Interviewer: The target is a CdiI immunity protein domain-containing protein from Sporomusaceae: MTPEWKELKNFLGGTFHQDITSPEEALEDYIESVDKDWIQTIMDITNSFLESNLTEEEKNKFIQTYAEIYFPAVGRKPVEWLEDVAIRFKKSLSDRDKGNKVIR

The starting nanobody, numbered sequentially along its chain, is: QVQLQESGGGLVEAGGSLRLSCLGSGLTDSIFAMGWFRQAPGKEREFVASILTILGTTNYADSVKGRFTISRDNAKNTVYLQMSSLKPEDTAVYYCAGLRGPYYDVWGQGTQVTVSS

Structure prediction before any mutation:
Amino acid sequence: MTPEWKELKNFLGGTFHQDITSPEEALEDYIESVDKDWIQTIMDITNSFLESNLTEEEKNKFIQTYAEIYFPAVGRKPVEWLEDVAIRFKKSLSDRDKGNKVIR
Amino acid sequence: QVQLQESGGGLVEAGGSLRLSCLGSGLTDSIFAMGWFRQAPGKEREFVASILTILGTTNYADSVKGRFTISRDNAKNTVYLQMSSLKPEDTAVYYCAGLRGPYYDVWGQGTQVTVSS
Repeated sequence: MTPEWKELKNFLGGTFHQDITSPEEALEDYIESVDKDWIQTIMDITNSFLESNLTEEEKNKFIQTYAEIYFPAVGRKPVEWLEDVAIRFKKSLSDRDKGNKVIR
Repeated sequence: QVQLQESGGGLVEAGGSLRLSCLGSGLTDSIFAMGWFRQAPGKEREFVASILTILGTTNYADSVKGRFTISRDNAKNTVYLQMSSLKPEDTAVYYCAGLRGPYYDVWGQGTQVTVSS
């Protein structure tokens, strides 16, 4: 697994776990907690995965393996949901108050 | 462990130019962005510029846009900050930093840049 897809796996599994209230709230909490450059990085990784030569079925399987989300309740295919995530990342990058933190 | 070392700081007259270098060593294949930050006396450390590894996207603080250029030499694990049209307000300690996850968590020791009027 490439370093990029390892980070996508880590994002999916770390953010969308069984103990979250909702996927939408978990995503917003993530966006607020990480640096702007990291949002750009994880968005670029996500888009590279979505644009890869994997089939839709392979993409869906990857997402379902790591994100603990019941996609029938979401009302979208896993790949479509991840596209929505990438759109939300892009929106956050235009927020003039979002920045890079210096805290370790 | 990843280590970052800045160089190239010094004293320069206003309007002048200076090039900072940041040499990375160690396990650098997990760095997704390199950034420059600066801290003037009595002020908070602030973002200056960054270059992302995947697509080479660059980002700049508004205060330096058009005057500073960040670049990377992948073969040398080195990131540069070309500073031009320097102003006294650019006086600060400049830090190189590496992004390995949600935050910049690898930092150099800093290099002093002093711009005289």

Designer: Every structure and binding outcome here is computed rather than measured.

Interviewer: Does binding get worse or better with F32W/G101R? The binder's F32, in CDR1, rests against target P3, E7, W38 and T41, while G101 in CDR3 grazes target W38.

Designer: Much worse, the prediction says. No reliable pose emerges, so there are no new contacts to read. Both swaps add bulk near target W38 and may crowd it, but their effects can't be separated.

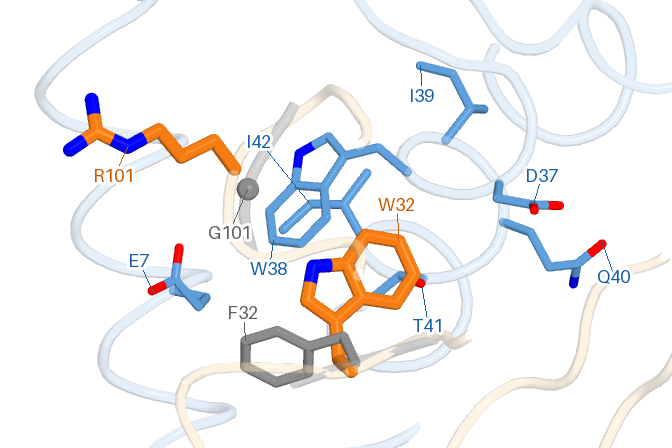
F32W/G101R is overlaid on the starting pose near target E7, W38 and T41, with old side chains gray, new ones orange and target residues blue. Each close-up shows one of several predicted models, with close polar atoms joined by dashes; the discussion ignores those that don't recur across predictions.

Interviewer: In which direction does F32L/R100P push binding? It changes the same phenylalanine, plus CDR3's R100, which brushes target W38.

Designer: Sharply downward, as modelled. L32 still meets target E7, W38 and T41 but loses P3, and P100 makes no lasting contact. Leucine may fill the site less well, or proline may distort CDR3.

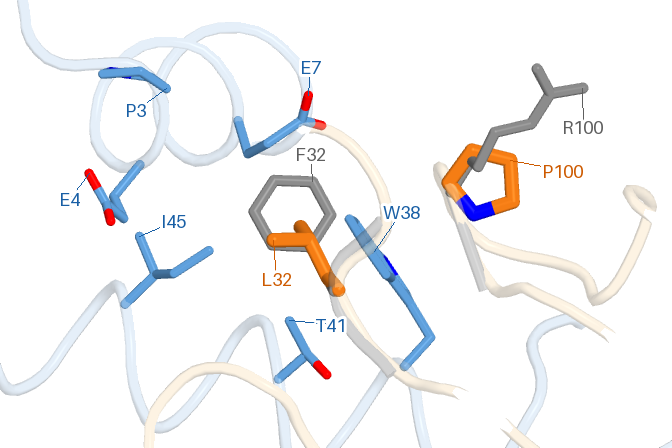
F32L/R100P is shown with target P3, E7, W38 and T41.

Interviewer: Could R100K/Y103S give a tighter hold? Besides R100, it replaces CDR3's Y103, which lies against target S33 and hydrogen-bonds to its backbone.

Designer: Yes, a tighter hold is predicted, and this mutant becomes the template for further swaps. K100 and S103 only skim target W38 and D35, respectively. Binder E44 gains a salt bridge to target R104, binder Y104 trades target N100 for D35, and binder W107 leaves target V102. Removing the tyrosine may let the binder settle differently, though either swap could be responsible.

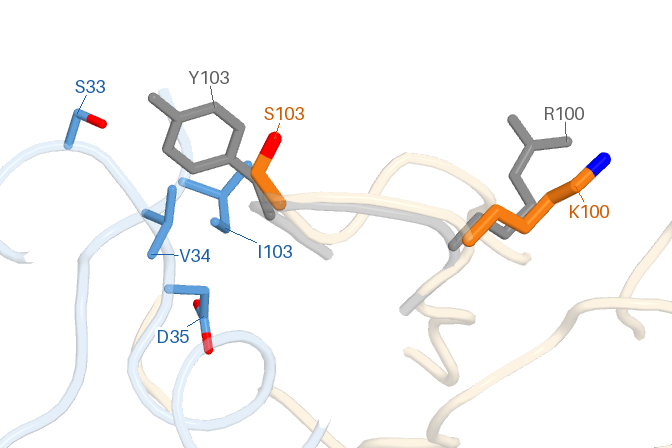
R100K/Y103S is shown with target S33, V34, D35 and I103.

Interviewer: Does binding rise after L52Q? In CDR2, L52 sits against target D37 and Q40.

Designer: Yes, predicted binding rises, and Q52 joins the template. It stays against target Q40 and hydrogen-bonds to T41 and the D37 backbone. An amide probably suits this polar stretch of helix better than a hydrocarbon does. Elsewhere the salt bridge goes, but binder N59 hydrogen-bonds to target N100, and binder R45 and S103 reach target V102 and I103, respectively.

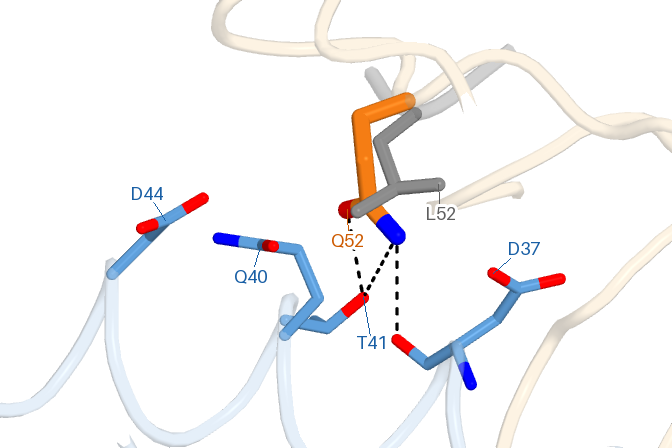
L52Q is shown with target D37, Q40, T41 and D44.

Interviewer: If F32L/K100Q were made, would binding suffer? Binder F32 covers the patch around target W38, which binder K100 only grazes.

Designer: Yes, it is expected to suffer badly, with no dependable pose. F32L has now fared poorly alongside different swaps, which suggests the aromatic ring matters without proving it.

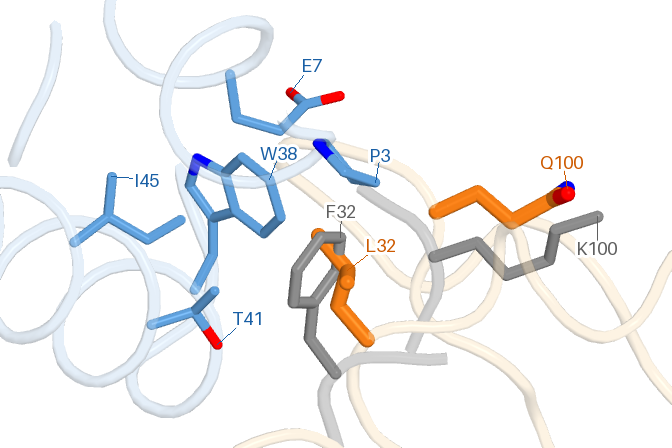
F32L/K100Q is shown with target P3, E7, W38 and T41.

Interviewer: Is binding worse or better with N59G/S103A? CDR2's N59 hydrogen-bonds to target D37 and N100, and binder S103 leans on target I103.

Designer: Far worse, by prediction, and the binder shifts position. A103 still touches target I103, but G59 has no stable contact. Losing the asparagine's hydrogen bonds seems the likelier cause.

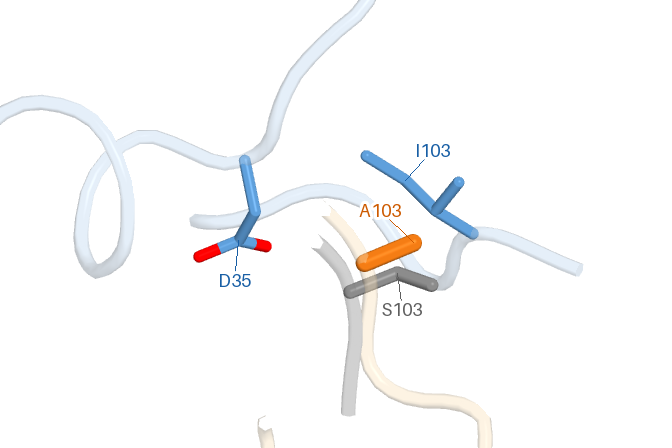
S103A is shown with target D35 and I103.

Interviewer: Which way does G101D/S103N push binding? These CDR3 residues brush target W38 and rest on target I103, respectively.

Designer: Steeply downward in the prediction, which finds no trustworthy pose. Position 101 may need glycine's small size or flexibility, and an aspartate could be repelled by target D35. S103N may also contribute.

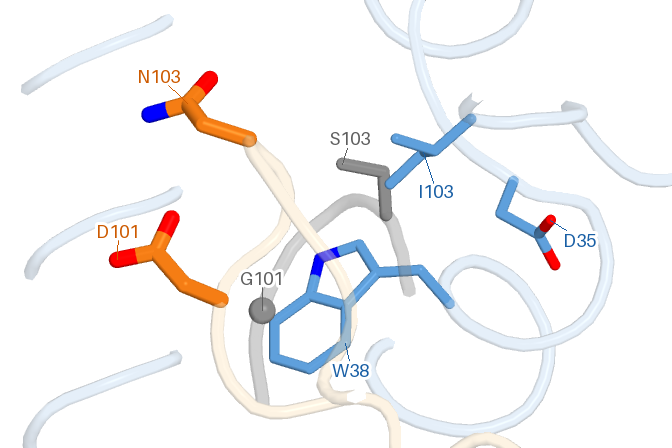
G101D/S103N is overlaid on the template's pose near target D35, W38 and I103.

Interviewer: Could S103T alone tighten the hold, given the serine's contact with target I103?

Designer: No, a looser hold is predicted. T103 moves onto target D35, binder Y104 trades that aspartate for target N100, and binder N59 loses its hydrogen bonds. Threonine's branch close to the backbone may nudge the loop enough to disturb these other contacts.

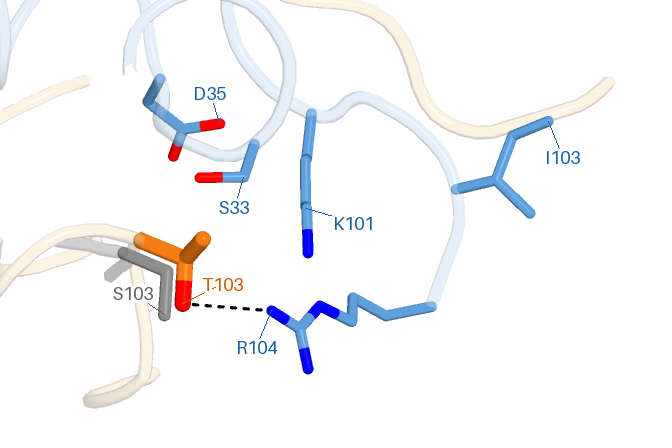
S103T is shown with target S33, D35 and I103.

Interviewer: Does binding rise after L55R/Y104T? CDR2's L55 touches target D44, while CDR3's Y104 lies over target D35 and D37, hydrogen-bonding to the latter.

Designer: No, computed binding falls a long way, and the pose is uncertain. Arginine beside an aspartate looks attractive, but any benefit may be outweighed by threonine's inability to reach as far as tyrosine.

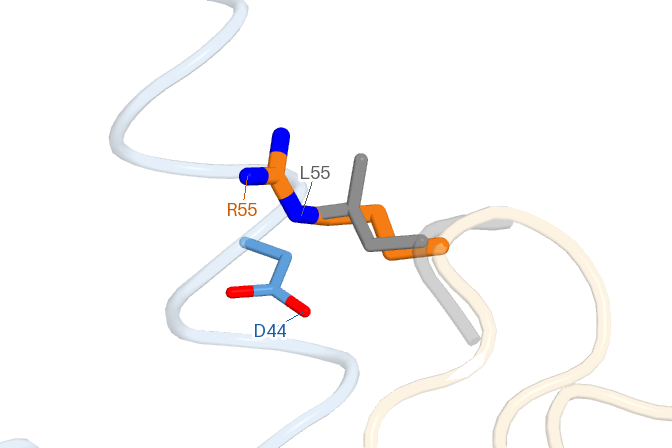
L55R is overlaid on the template's pose near target D44.

Interviewer: Would binding suffer with Q52F/S103R? Binder Q52 hydrogen-bonds to target T41 and the D37 backbone, and binder S103 meets target I103.

Designer: Yes, severely, according to the prediction, and no convincing pose appears. Phenylalanine is bulkier than glutamine and can't make its hydrogen bonds. That is a plausible cause, although this mutant alone can't clear S103R.

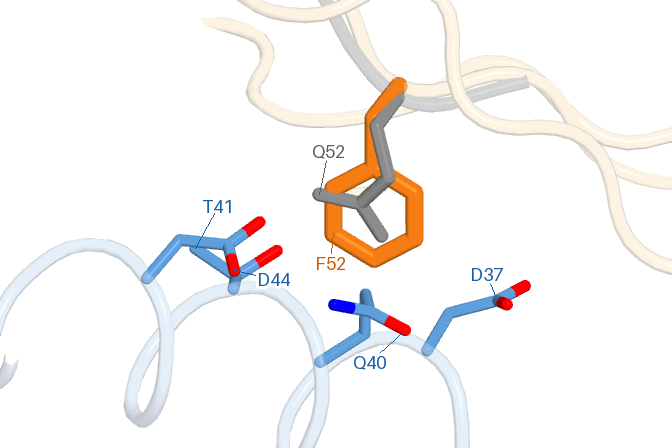
Q52F is overlaid on the template's pose near target D37, Q40 and T41.

Interviewer: Does F32K/L55H make binding worse or better? Binder F32 sits on the target's W38 patch, and binder L55 on target D44.

Designer: Much worse, as computed, without a settled pose. Lysine might pair with target E7, but it offers no flat face to W38 and is costly to bury. The histidine's share is unknown.

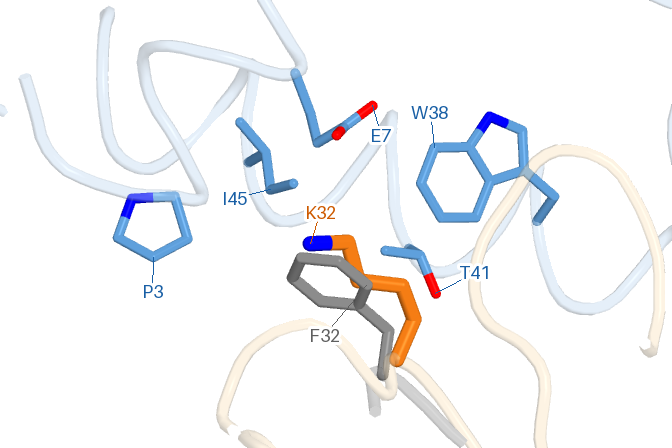
F32K is overlaid on the template's pose near target E7, W38 and T41.

Interviewer: Where does F32W/N59E push binding? It alters the ring on that same patch and the binder asparagine bonded to target D37 and N100.

Designer: Far downward, the prediction says, leaving no clear pose. Glutamate would bring a negative charge toward target D37, and tryptophan may be too large for its site. Either could be enough.

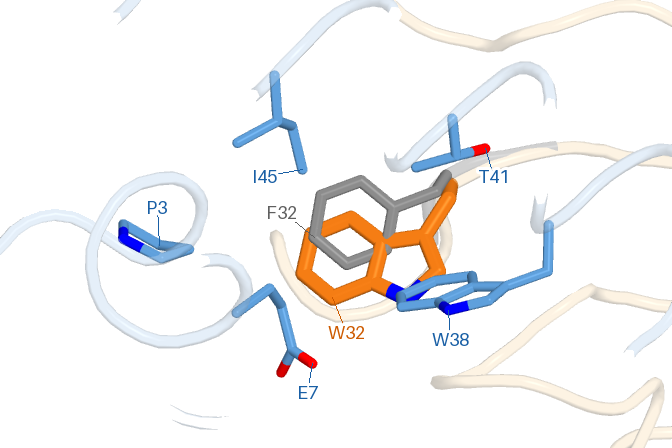
F32W is overlaid on the template's pose near target P3, E7, W38 and T41.

Interviewer: Could F32Y/Y104R strengthen the hold? These binder rings lie on the target's W38 patch and on its D35 and D37, respectively.

Designer: No, a much looser hold is expected, with no reliable pose. The added hydroxyl at 32 may be hard to accommodate, and arginine at 104 may not replace a ring's packing despite its complementary charge.

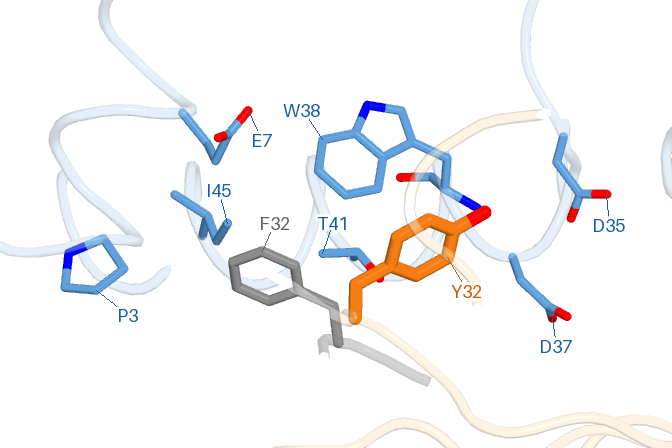
F32Y is overlaid on the template's pose near target E7, W38 and T41.

Interviewer: Does binding rise after N59Y/K100M? Binder N59 bonds to target D37 and N100, while binder K100 skims target W38.

Designer: No, modelled binding falls sharply. Y59 instead lies against target K36 and hydrogen-bonds to Q40, while M100 just brushes target E7 and W38. Binder R45 and S103 lose target V102 and I103. The new contacts apparently don't make up for the old ones.

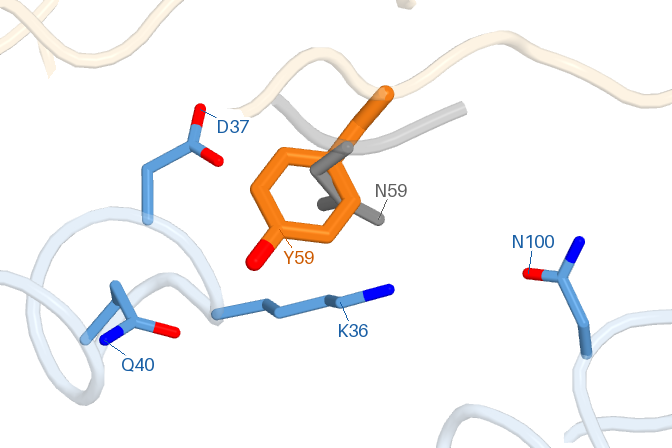
N59Y is shown with target K36, D37, Q40 and N100.

Interviewer: If Y104L were made alone, replacing the tyrosine over target D35 and D37, would binding suffer?

Designer: Yes, predicted binding suffers greatly, and no credible pose remains. Here the loss belongs to a single swap. Leucine is hydrophobic but has neither the ring nor the hydroxyl, so one or both probably matter.

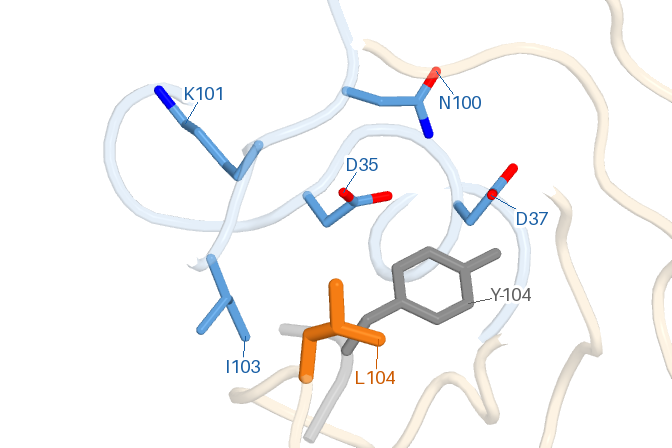
Y104L is overlaid on the template's pose near target D35, D37 and N100.

Interviewer: Is Q52S worse or better for binding? The glutamine touches target Q40 and bonds to T41 and the D37 backbone.

Designer: Far worse, by prediction. S52 merely grazes target D44, and binder S103 loses target I103. Polarity alone seems insufficient, since serine is probably too short to reach glutamine's partners.

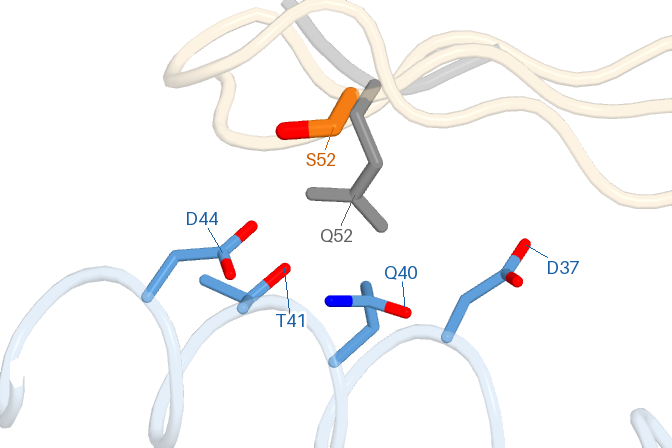
Q52S is shown with target D37, Q40, T41 and D44.

Interviewer: In which direction does I54M/S103R push binding? In the template, CDR2's I54 touches target E4, and binder S103 touches target I103.

Designer: Upward, as predicted, and both swaps are kept. M54 lies against target D44. R103 hydrogen-bonds to the target's S33 backbone and rests on its D35 and I103, although binder N59 loses target N100 and binder Y104 loses target D35. Arginine's reach and charge may suit this acidic loop, but methionine could share the credit. This also points toward Q52F as the trouble in Q52F/S103R.

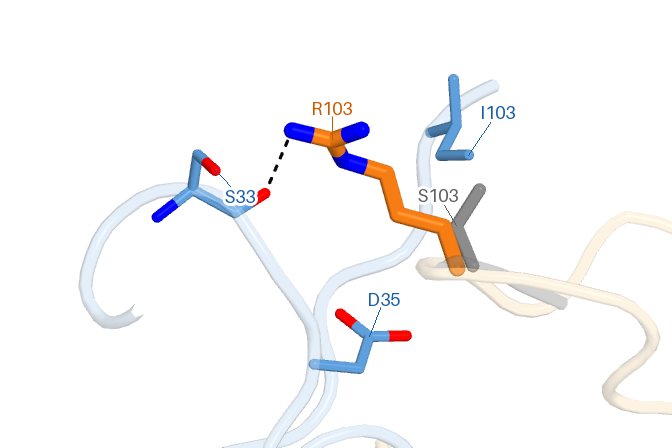
S103R is shown with target S33, D35 and I103.

Interviewer: Which design comes out best overall?

Designer: That mutant, which is L52Q/I54M/R100K/Y103R relative to the start. It is predicted to bind far better than the starting nanobody, with a confidently modelled interface: QVQLQESGGGLVEAGGSLRLSCLGSGLTDSIFAMGWFRQAPGKEREFVASIQTMLGTTNYADSVKGRFTISRDNAKNTVYLQMSSLKPEDTAVYYCAGLKGPRYDVWGQGTQVTVSS

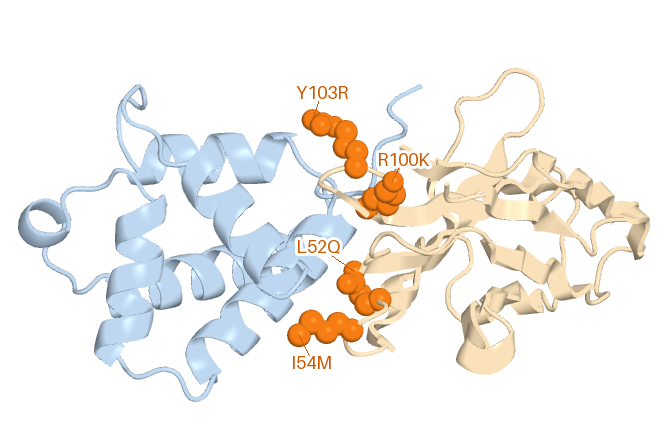
The final complex has the target pale blue, the binder pale orange and the side chains of L52Q/I54M/R100K/Y103R as orange spheres.

Interviewer: What does this target want from a binder?

Designer: The predictions favor neutral hydrogen-bonding groups around target D37, supplied by binder S50, Q52, N59 and Y104. The clearest evidence is for glutamine at 52, which beats leucine and serine, and tyrosine at 104, which beats leucine.

They also favor hydrophobic cover for target W38 from binder F32, L99 and P102. Framework residues F37, R45, F47 and W107 cover the target's N100 and V102 region, although these, like S50, L99 and P102, are never varied. Binder position 103 has more latitude, with serine or arginine appearing in improved mutants, the latter alongside M54.

The predictions argue against shortening Q52, replacing Y104 or putting threonine at 103. They also favor keeping F32, N59 and G101, with the caution that every swap at those positions comes paired with another.